A nanobody against a DUF3247 family protein from Luteimonas

The target is a DUF3247 family protein from Luteimonas, and the binder is a nanobody; both are numbered sequentially along the chains shown.

Target sequence: MTRRAQRVCVEPGAIDRMTGLLPLLDEEAHVRVTLEDGRRISGVVLVKPGLQTFLDAAGNEGVNAVVKLDDVDGSGEARSYWLDTFVEVTRYAGTGTDDRIG
Starting nanobody: QVQLQESGGGLVQPGGSLRLSCAASGTIISDTLMGWYRQAPGKERELVASIDALDVEEYAESVEGRFTISRDNVKNTLYLQMNSLKPEDTAMYYCRDQDTGSWGQGTQVTVSS

A model of the two together, with the target as the first chain:
Amino acid sequence: MTRRAQRVCVEPGAIDRMTGLLPLLDEEAHVRVTLEDGRRISGVVLVKPGLQTFLDAAGNEGVNAVVKLDDVDGSGEARSYWLDTFVEVTRYAGTGTDDRIG
Amino acid sequence: QVQLQESGGGLVQPGGSLRLSCAASGTIISDTLMGWYRQAPGKERELVASIDALDVEEYAESVEGRFTISRDNVKNTLYLQMNSLKPEDTAMYYCRDQDTGSWGQGTQVTVSS
């Protein structure tokens, strides 16, 4: 199977940055993410993301990862994001259910 | 409940083109992993192409470069553009919501001179 994506990274610095974010994105981790467009989102990681190889529209090979987050701001809606759009990721303790019950 | 309805199949000469459509209801295809499968006589159903919520496209090697998966989020419709068709592309083509496992009824594509 051949995978194609609109967002691939080839620069070593970008790949290193994504690689450094992966330990923060364990399955069921509670994270706050700042996106490249300035949006801040909070969610729970549904599955551990991994870097994968994709082809861009021109057929050039690059790397990215898909991150699935649940319950952005209590909506219960899961969404997918490109890891290369994550500017900052912090874990916060889901310190008791009261923080999530609301 | 997910409902998928394929259309656009038909008889075409080798080298020709067809565009398959899959109208979906009961699911938002922009949020799901959608796929086109095909089943030729005497063969198992196989994945041809898929597209996910981030527009990641995946293609079987036998169709790469010739087929293009896409969707129209306003119409909630999945497409398969099939160019440079070959006799071995002859099959029943199915749309699938891979997150729920739902299938469409299929549309026949026949490539013959």
């Amino acid at each position: 199977m051949t995978r194609r994506a609109q967002r691939v990274c080839v620069e070593p610095g970008a790949i290193d940055r994504m690689t450094g974010l992966l330990p923060l994105l364990d399955e069921e981790a509670h994270v706050r993410v700042t996106l490249e467009d300035g949006r801040r989102i909070s969610g729970v990681v549904l599955v551990k993301p991994g870097l994968q190889t994709f082809l861009d529209a021109a057929g050039n090979e690059g790397v990215n990862a898909v991150v699935k987050l649940d319950d952005v701001d209590g909506s219960g809606e899961a969404r997918s994001y490109w890891l290369d759009t994550f500017v900052e990721v912090t874990r916060y303790a889901g310190t008791g259910t009261d923080d999530r019950i609301g | 409940q997910v409902q998928l309805q394929e259309s656009g199949g038909g008889l075409v000469q080798p080298g020709g083109s067809l565009r398959l459509s899959c109208a979906a209801s009961g699911t938002i295809i922009s949020d799901t992993l959608m796929g086109w499968y095909r089943q030729a006589p005497g063969k198992e159903r196989e994945l041809v192409a898929s597209i996910d919520a981030l527009d990641v496209e995946e293609y079987a090697e036998s169709v790469e470069g010739r087929f293009t998966i896409s969707r129209d989020n306003v119409k909630n419709t999945l497409y398969l553009q099939m160019n440079s068709l070959k006799p071995e592309d002859t099959a029943m083509y199915y749309c699938r919501d891979q997150d729920t496992g739902s299938w469409g009824q299929g549309t026949q594509v026949t490539v013959s001179s």

The structures, and the direction of every change in binding, are computational predictions that no measurement has confirmed.

The first step is Glu58Trp, in the nanobody's CDR2. In the starting design, Glu58 lies against the target's Arg3 and forms a salt bridge with it. With tryptophan there, predicted affinity falls sharply, so the starting design remains the best so far. The model finds no reliable placement for Trp58. The likely reason is that a bulky, uncharged ring replaces a side chain whose negative charge paired with Arg3.

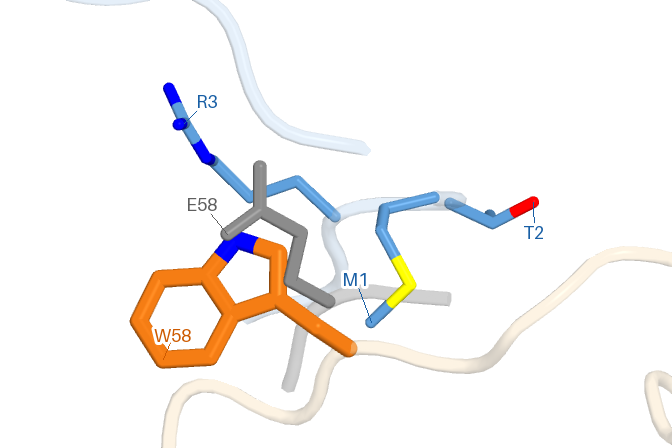
Close-up of Glu58Trp with the target's Met1, Thr2 and Arg3; the old side chain is gray, the new one orange and the target's residues blue. Each close-up shows one of several predicted models, with close polar atoms joined by dashes; the text counts only contacts that most of the models share.

The next step moves one residue back in CDR2, with Glu57Tyr. Glu57 holds the target's Arg4 through a hydrogen bond between the two backbones. Predicted binding is greatly reduced, and the starting design stands. Tyr57 has no dependable position in the model, so even the backbone bond can't be counted on. Tyrosine is larger than glutamate and has no negative charge to offer near Arg4, which may be why it suits this place poorly.

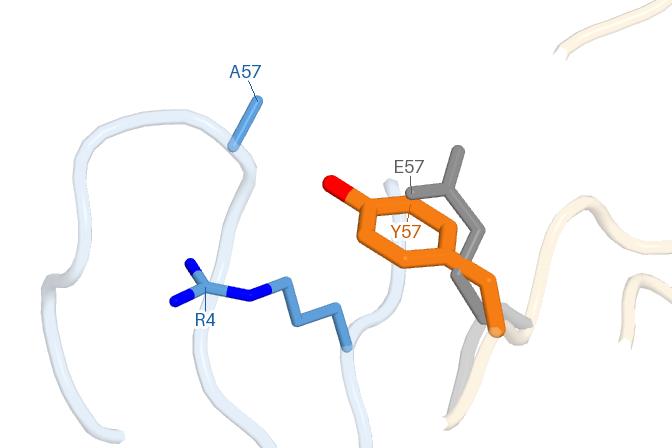
Close-up of Glu57Tyr with the target's Arg4 and Ala57.

Leu54Ala comes next, also in CDR2. Leu54 sits against four target residues on neighbouring strands: Val66, Ser80, Tyr81 and Trp82. By the score, the alanine variant is far inferior to the starting design, which is kept. The model can't place Ala54 with confidence. Alanine is probably too small to fill the space that leucine occupied against this largely hydrophobic surface.

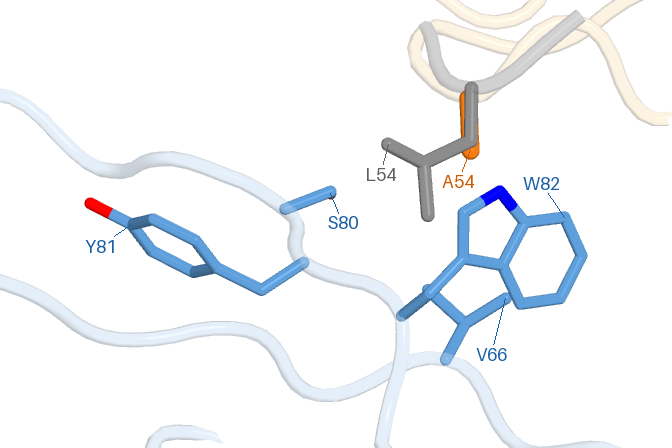
Close-up of Leu54Ala, laid onto the earlier design's pose, with the target's Val66, Ser80, Tyr81 and Trp82.

The following step returns to position 58 with Glu58Val, again replacing the partner of the target's Arg3. This time the modelled interface improves, and the valine variant becomes the best design so far. Val58 touches the target's Met1 as well as Arg3, and elsewhere the nanobody's Glu61 gains a hydrogen bond to Thr2. The salt bridge is gone, so its charge seems less valuable here than a compact hydrophobic side chain that can rest on Met1. That also fits the failure of tryptophan, which is hydrophobic but much larger.

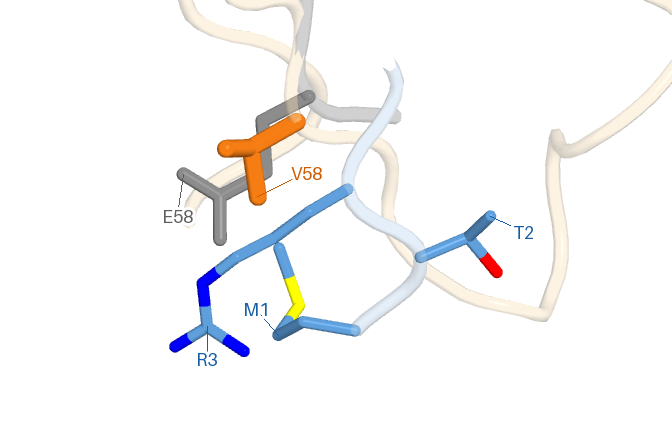
Close-up of Glu58Val with the target's Met1, Thr2 and Arg3.

With Val58 in place, the next replacement is Leu54Val. Leu54 still lies against Val66, Ser80, Tyr81 and Trp82 of the target. Predicted affinity falls, and leucine stays. Val54 keeps its contacts with Val66, Ser80 and Trp82 but loses the one with Tyr81. The shorter side chain probably fills the site less completely.

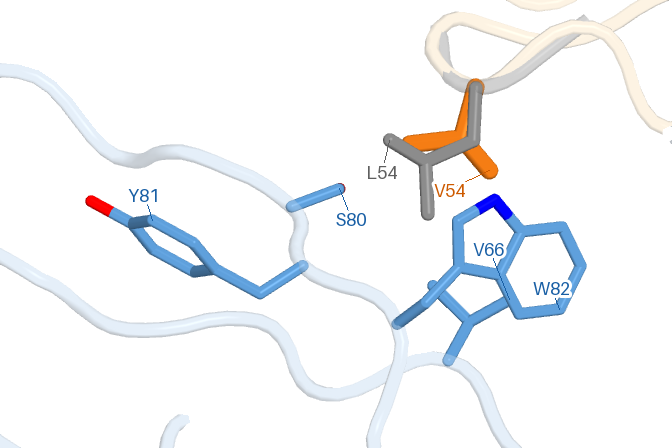
Close-up of Leu54Val with the target's Val66, Ser80, Tyr81 and Trp82.

Asp55Gly tests the neighbouring CDR2 residue. Asp55 is at the margin of the interface, with only glancing contact to the target's Arg4 and Gln6. Predicted binding is reduced, and the Val58 design remains the best so far. Gly55 has no well-defined pose. Glycine has no side chain to offer and makes the backbone more flexible, so the loop may hold its shape less well.

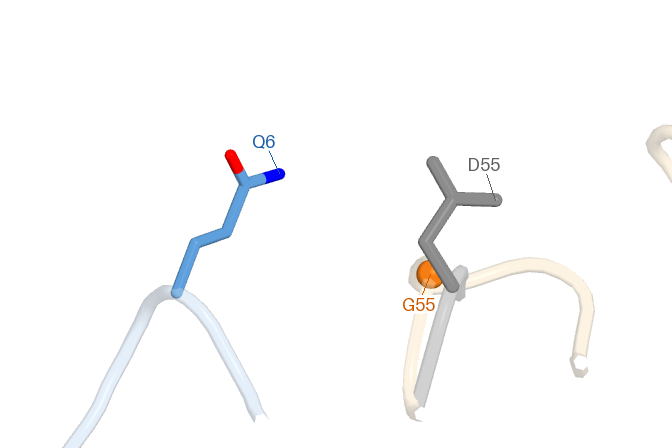
Close-up of Asp55Gly with the target's Gln6.

Next is Tyr59Arg, at the far end of CDR2, where the backbone of Tyr59 hydrogen-bonds to the backbone of the target's Thr2. The modelled interface deteriorates, and tyrosine is retained. No trustworthy arrangement emerges for Arg59. A plausible cause is repulsion, since the new positive charge arrives in a neighbourhood that already contains the target's Arg4.

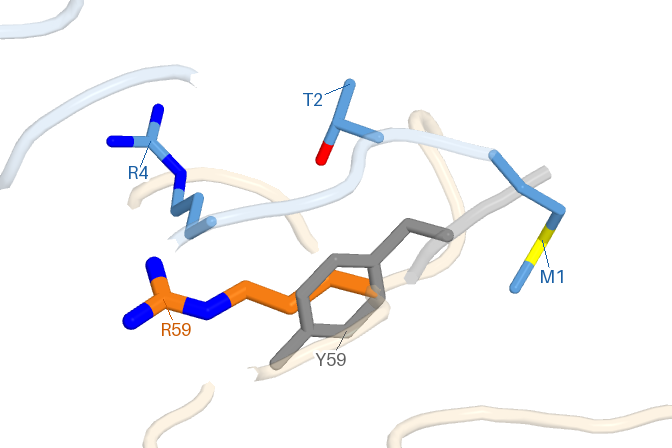
Close-up of Tyr59Arg with the target's Met1, Thr2 and Arg4.

Position 54 is then revisited with Leu54Met, replacing the leucine that covers Val66, Ser80, Tyr81 and Trp82. The methionine variant is superior by the score and becomes the best design so far, now carrying Met54 and Val58. Met54 touches the same four target residues as leucine did, so the list of contacts doesn't explain the gain. Methionine's longer, more flexible side chain may simply settle better against them.

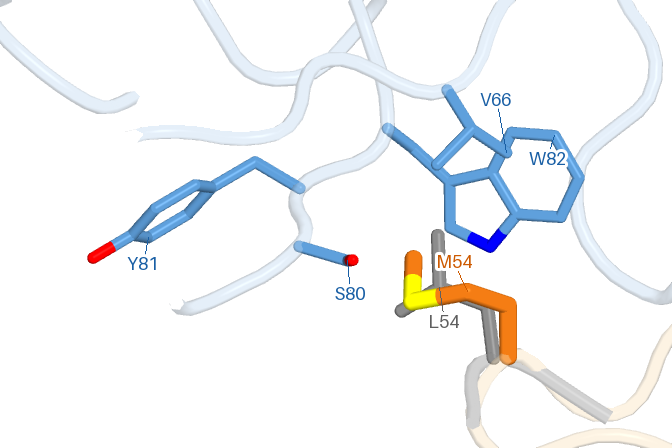
Close-up of Leu54Met with the target's Val66, Ser80, Tyr81 and Trp82.

Glu57Lys goes back to the residue whose backbone bonds to that of the target's Arg4. Predicted affinity drops heavily, and glutamate stays. Lys57 can't be positioned with any confidence. The replacement swaps a negative charge for a positive one close to an arginine, and like charges repel.

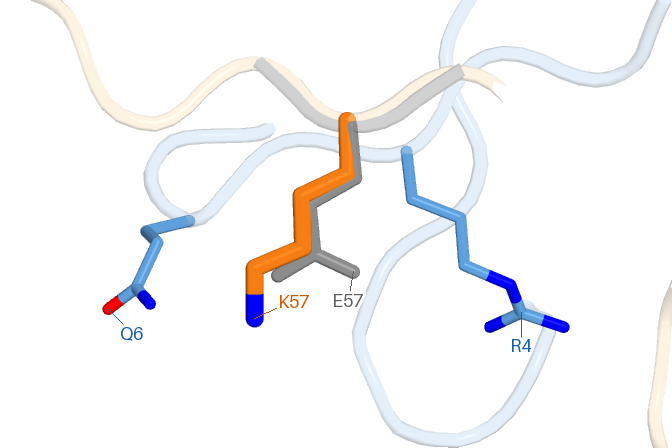
Close-up of Glu57Lys, laid onto the earlier design's pose, with the target's Arg4 and Gln6.

The same residue is tried once more as Glu57Ser, with the same backbone bond to Arg4 at stake. Predicted binding is reduced, though less severely than with tyrosine or lysine, and the best design so far doesn't change. Ser57 keeps the backbone hydrogen bond, so that bond alone can't account for glutamate's advantage. The lost negative charge near Arg4 is a reasonable suspect, although the model lists no side-chain contact for Glu57.

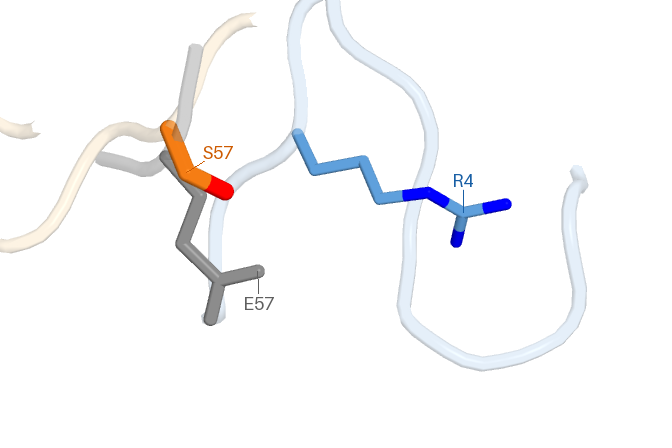
Close-up of Glu57Ser with the target's Arg4.

The next step joins two replacements, Ser30Lys + Val56Ile. Ser30, in CDR1, has no steady contact with the target, while Val56, in CDR2, lies against Arg3, Phe54 and Trp82. Together they bring a large improvement in predicted binding, and the best design so far now has Lys30, Met54, Ile56 and Val58. Lys30 still makes no steady contact, and Ile56 keeps Phe54 and Trp82 but not Arg3. Isoleucine's extra bulk may suit the two aromatic residues, but the replacements were made together, so the gain can't be assigned to either one.

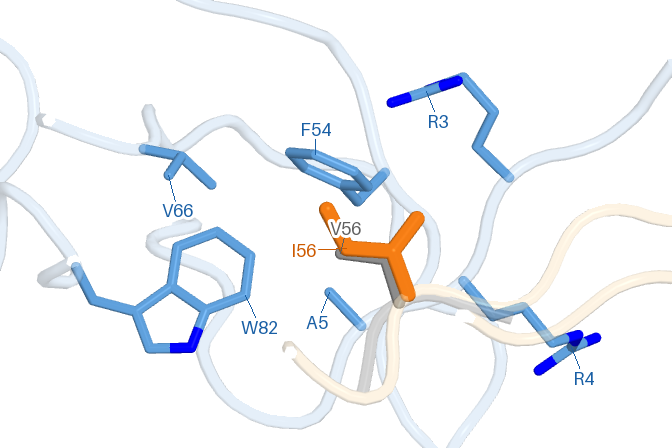
Close-up of Val56Ile with the target's Arg3, Arg4, Ala5, Phe54, Val66 and Trp82.

Another pair follows: Ile56Gly + Tyr59Phe. Ile56 rests on the target's Phe54 and Trp82; Tyr59 bonds to Thr2 through its backbone and touches Arg4. The double variant is far inferior by the score and is set aside. Neither new residue has a dependable pose. Glycine removes the whole hydrophobic side chain facing Phe54 and Trp82, which could be costly, but this step can't separate its effect from that of phenylalanine.

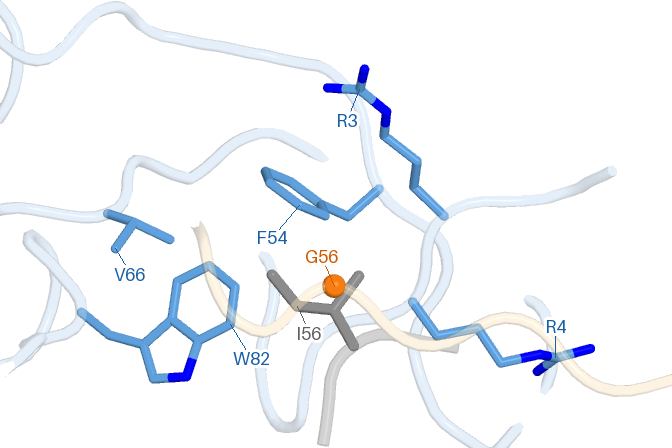
Close-up of Ile56Gly with the target's Arg3, Arg4, Phe54, Val66 and Trp82.

Asp55Gln is next. In the current design Asp55 lies against the target's Gln6. Predicted binding is essentially unchanged, so aspartate is kept. Gln55 still touches Gln6 and adds a hydrogen bond to it, yet the contacts don't show why this brings no benefit. Since a neutral side chain does about as well, the negative charge of Asp55 appears to matter little.

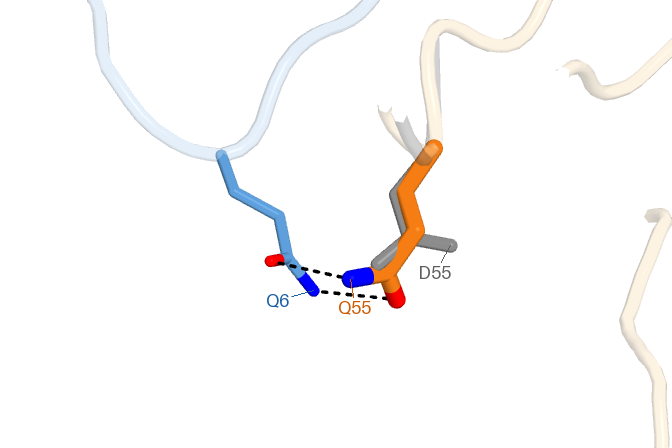
Close-up of Asp55Gln with the target's Gln6.

Ile56Tyr puts an aromatic residue where isoleucine meets Phe54 and Trp82. The modelled interface deteriorates badly, and Ile56 stays. Tyr56 finds no convincing position. Aromatic neighbours might seem to invite another ring, but tyrosine is probably too large, and its hydroxyl too polar, for this site.

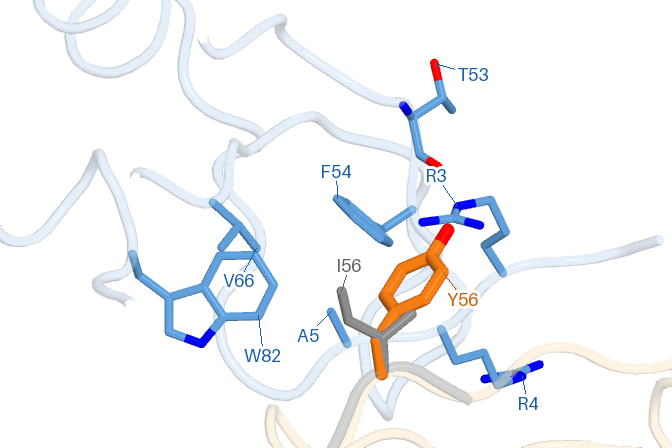
Close-up of Ile56Tyr, laid onto the earlier design's pose, with the target's Arg3, Arg4, Ala5, Thr53, Phe54, Val66 and Trp82.

Tyr59Phe now appears by itself, at the residue that bonds to Thr2 through its backbone and touches Arg4. Predicted affinity stays about level, and tyrosine is retained. Phe59 preserves both contacts. The two side chains differ only by a hydroxyl group, which therefore seems to contribute little.

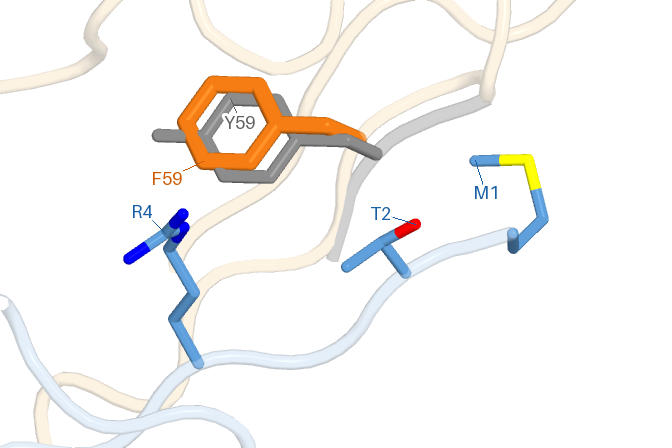
Close-up of Tyr59Phe with the target's Met1, Thr2 and Arg4.

Tyr59Val takes the ring away from the same position, where tyrosine contacts Thr2 and Arg4. By the score this variant is inferior, and Tyr59 remains. The backbone bond to Thr2 survives, but the contact with Arg4 disappears. Valine is probably too small to reach the arginine as the aromatic residues do.

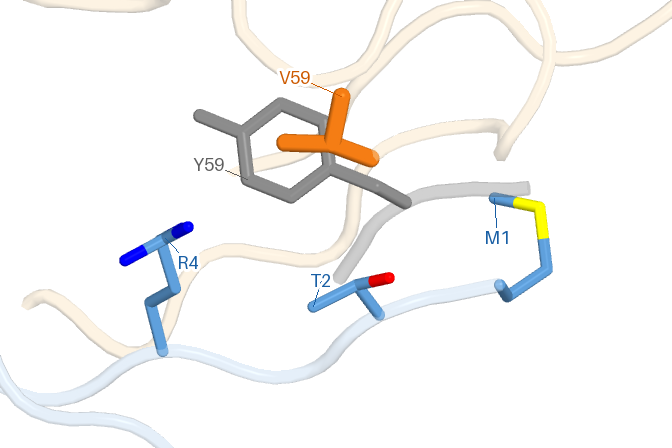
Close-up of Tyr59Val with the target's Met1, Thr2 and Arg4.

Ile56Gly is then tried without a partner, again removing the side chain that lies on Phe54 and Trp82. Predicted binding is greatly reduced, and isoleucine stays. Gly56 has no reliable pose. As Tyr59Phe alone changes little, the glycine probably explains most of the earlier pair's loss, in keeping with a need for hydrophobic bulk here.

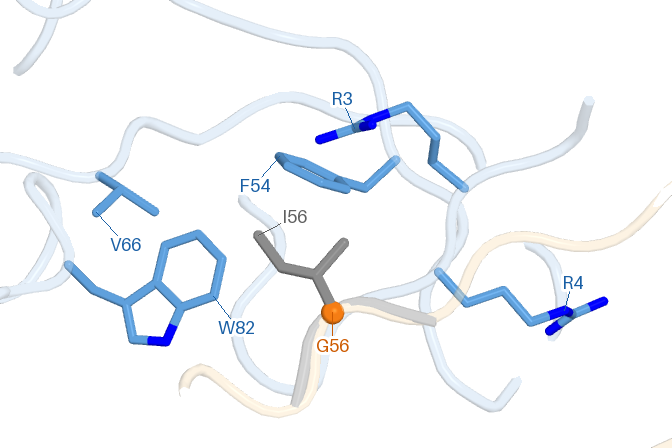
Close-up of Ile56Gly, laid onto the earlier design's pose, with the target's Arg3, Arg4, Phe54, Val66 and Trp82.

Met54Leu restores the starting residue at position 54, where methionine covers Val66, Ser80, Tyr81 and Trp82. Predicted affinity falls steeply, and methionine is kept. Leu54 touches the same four residues, so once more the contacts don't explain the difference. The result does agree with the earlier gain from leucine to methionine, and methionine's flexibility remains only a possible reason.

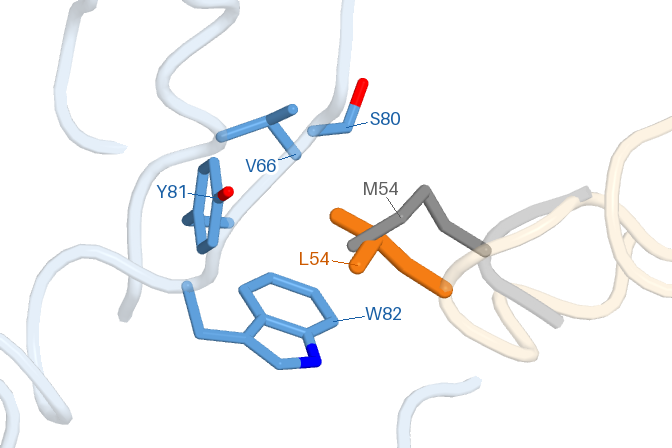
Close-up of Met54Leu with the target's Val66, Ser80, Tyr81 and Trp82.

The overall best is therefore the design with Ser30Lys, Leu54Met, Val56Ile and Glu58Val, predicted to bind far better than the starting nanobody.

Final nanobody: QVQLQESGGGLVQPGGSLRLSCAASGTIIKDTLMGWYRQAPGKERELVASIDAMDIEVYAESVEGRFTISRDNVKNTLYLQMNSLKPEDTAMYYCRDQDTGSWGQGTQVTVSS

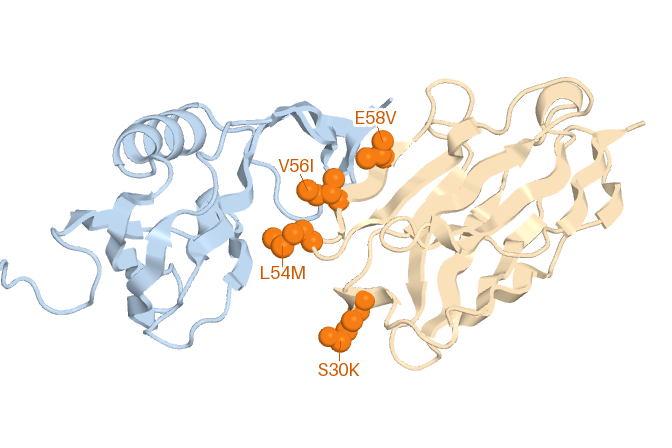
The whole final complex, with the target pale blue, the binder pale orange and the side chains that differ from the start shown as orange spheres.

What the predictions favor for this target is a CDR2 that lays well-sized hydrophobic side chains along its strands and keeps positive charge away from its arginines. Position 54 needs a long, flexible hydrophobic residue against Val66, Ser80, Tyr81 and Trp82: methionine does best, leucine and valine less well, and alanine fails. Position 56 needs a mid-sized hydrophobic residue facing Phe54 and Trp82. Glycine and tyrosine both do badly there, while isoleucine's edge over valine is unproven because it arrived together with Lys30. At position 58, compact valine beside Met1 is preferred to glutamate, and bulky tryptophan is to be avoided.

Position 57 favors glutamate near Arg4; serine, tyrosine and lysine all lose, even though serine keeps the backbone bond. Position 59 wants an aromatic ring, with tyrosine and phenylalanine about equal, and valine and arginine worse. Position 55 accepts aspartate or glutamine beside Gln6 but not glycine. Around this core, the nanobody's Leu47 and Ala60 rest on Met1, and Glu64 touches Thr2 and forms a salt bridge with Arg4. None of these three was varied, so keeping them is a cautious choice, not a tested rule.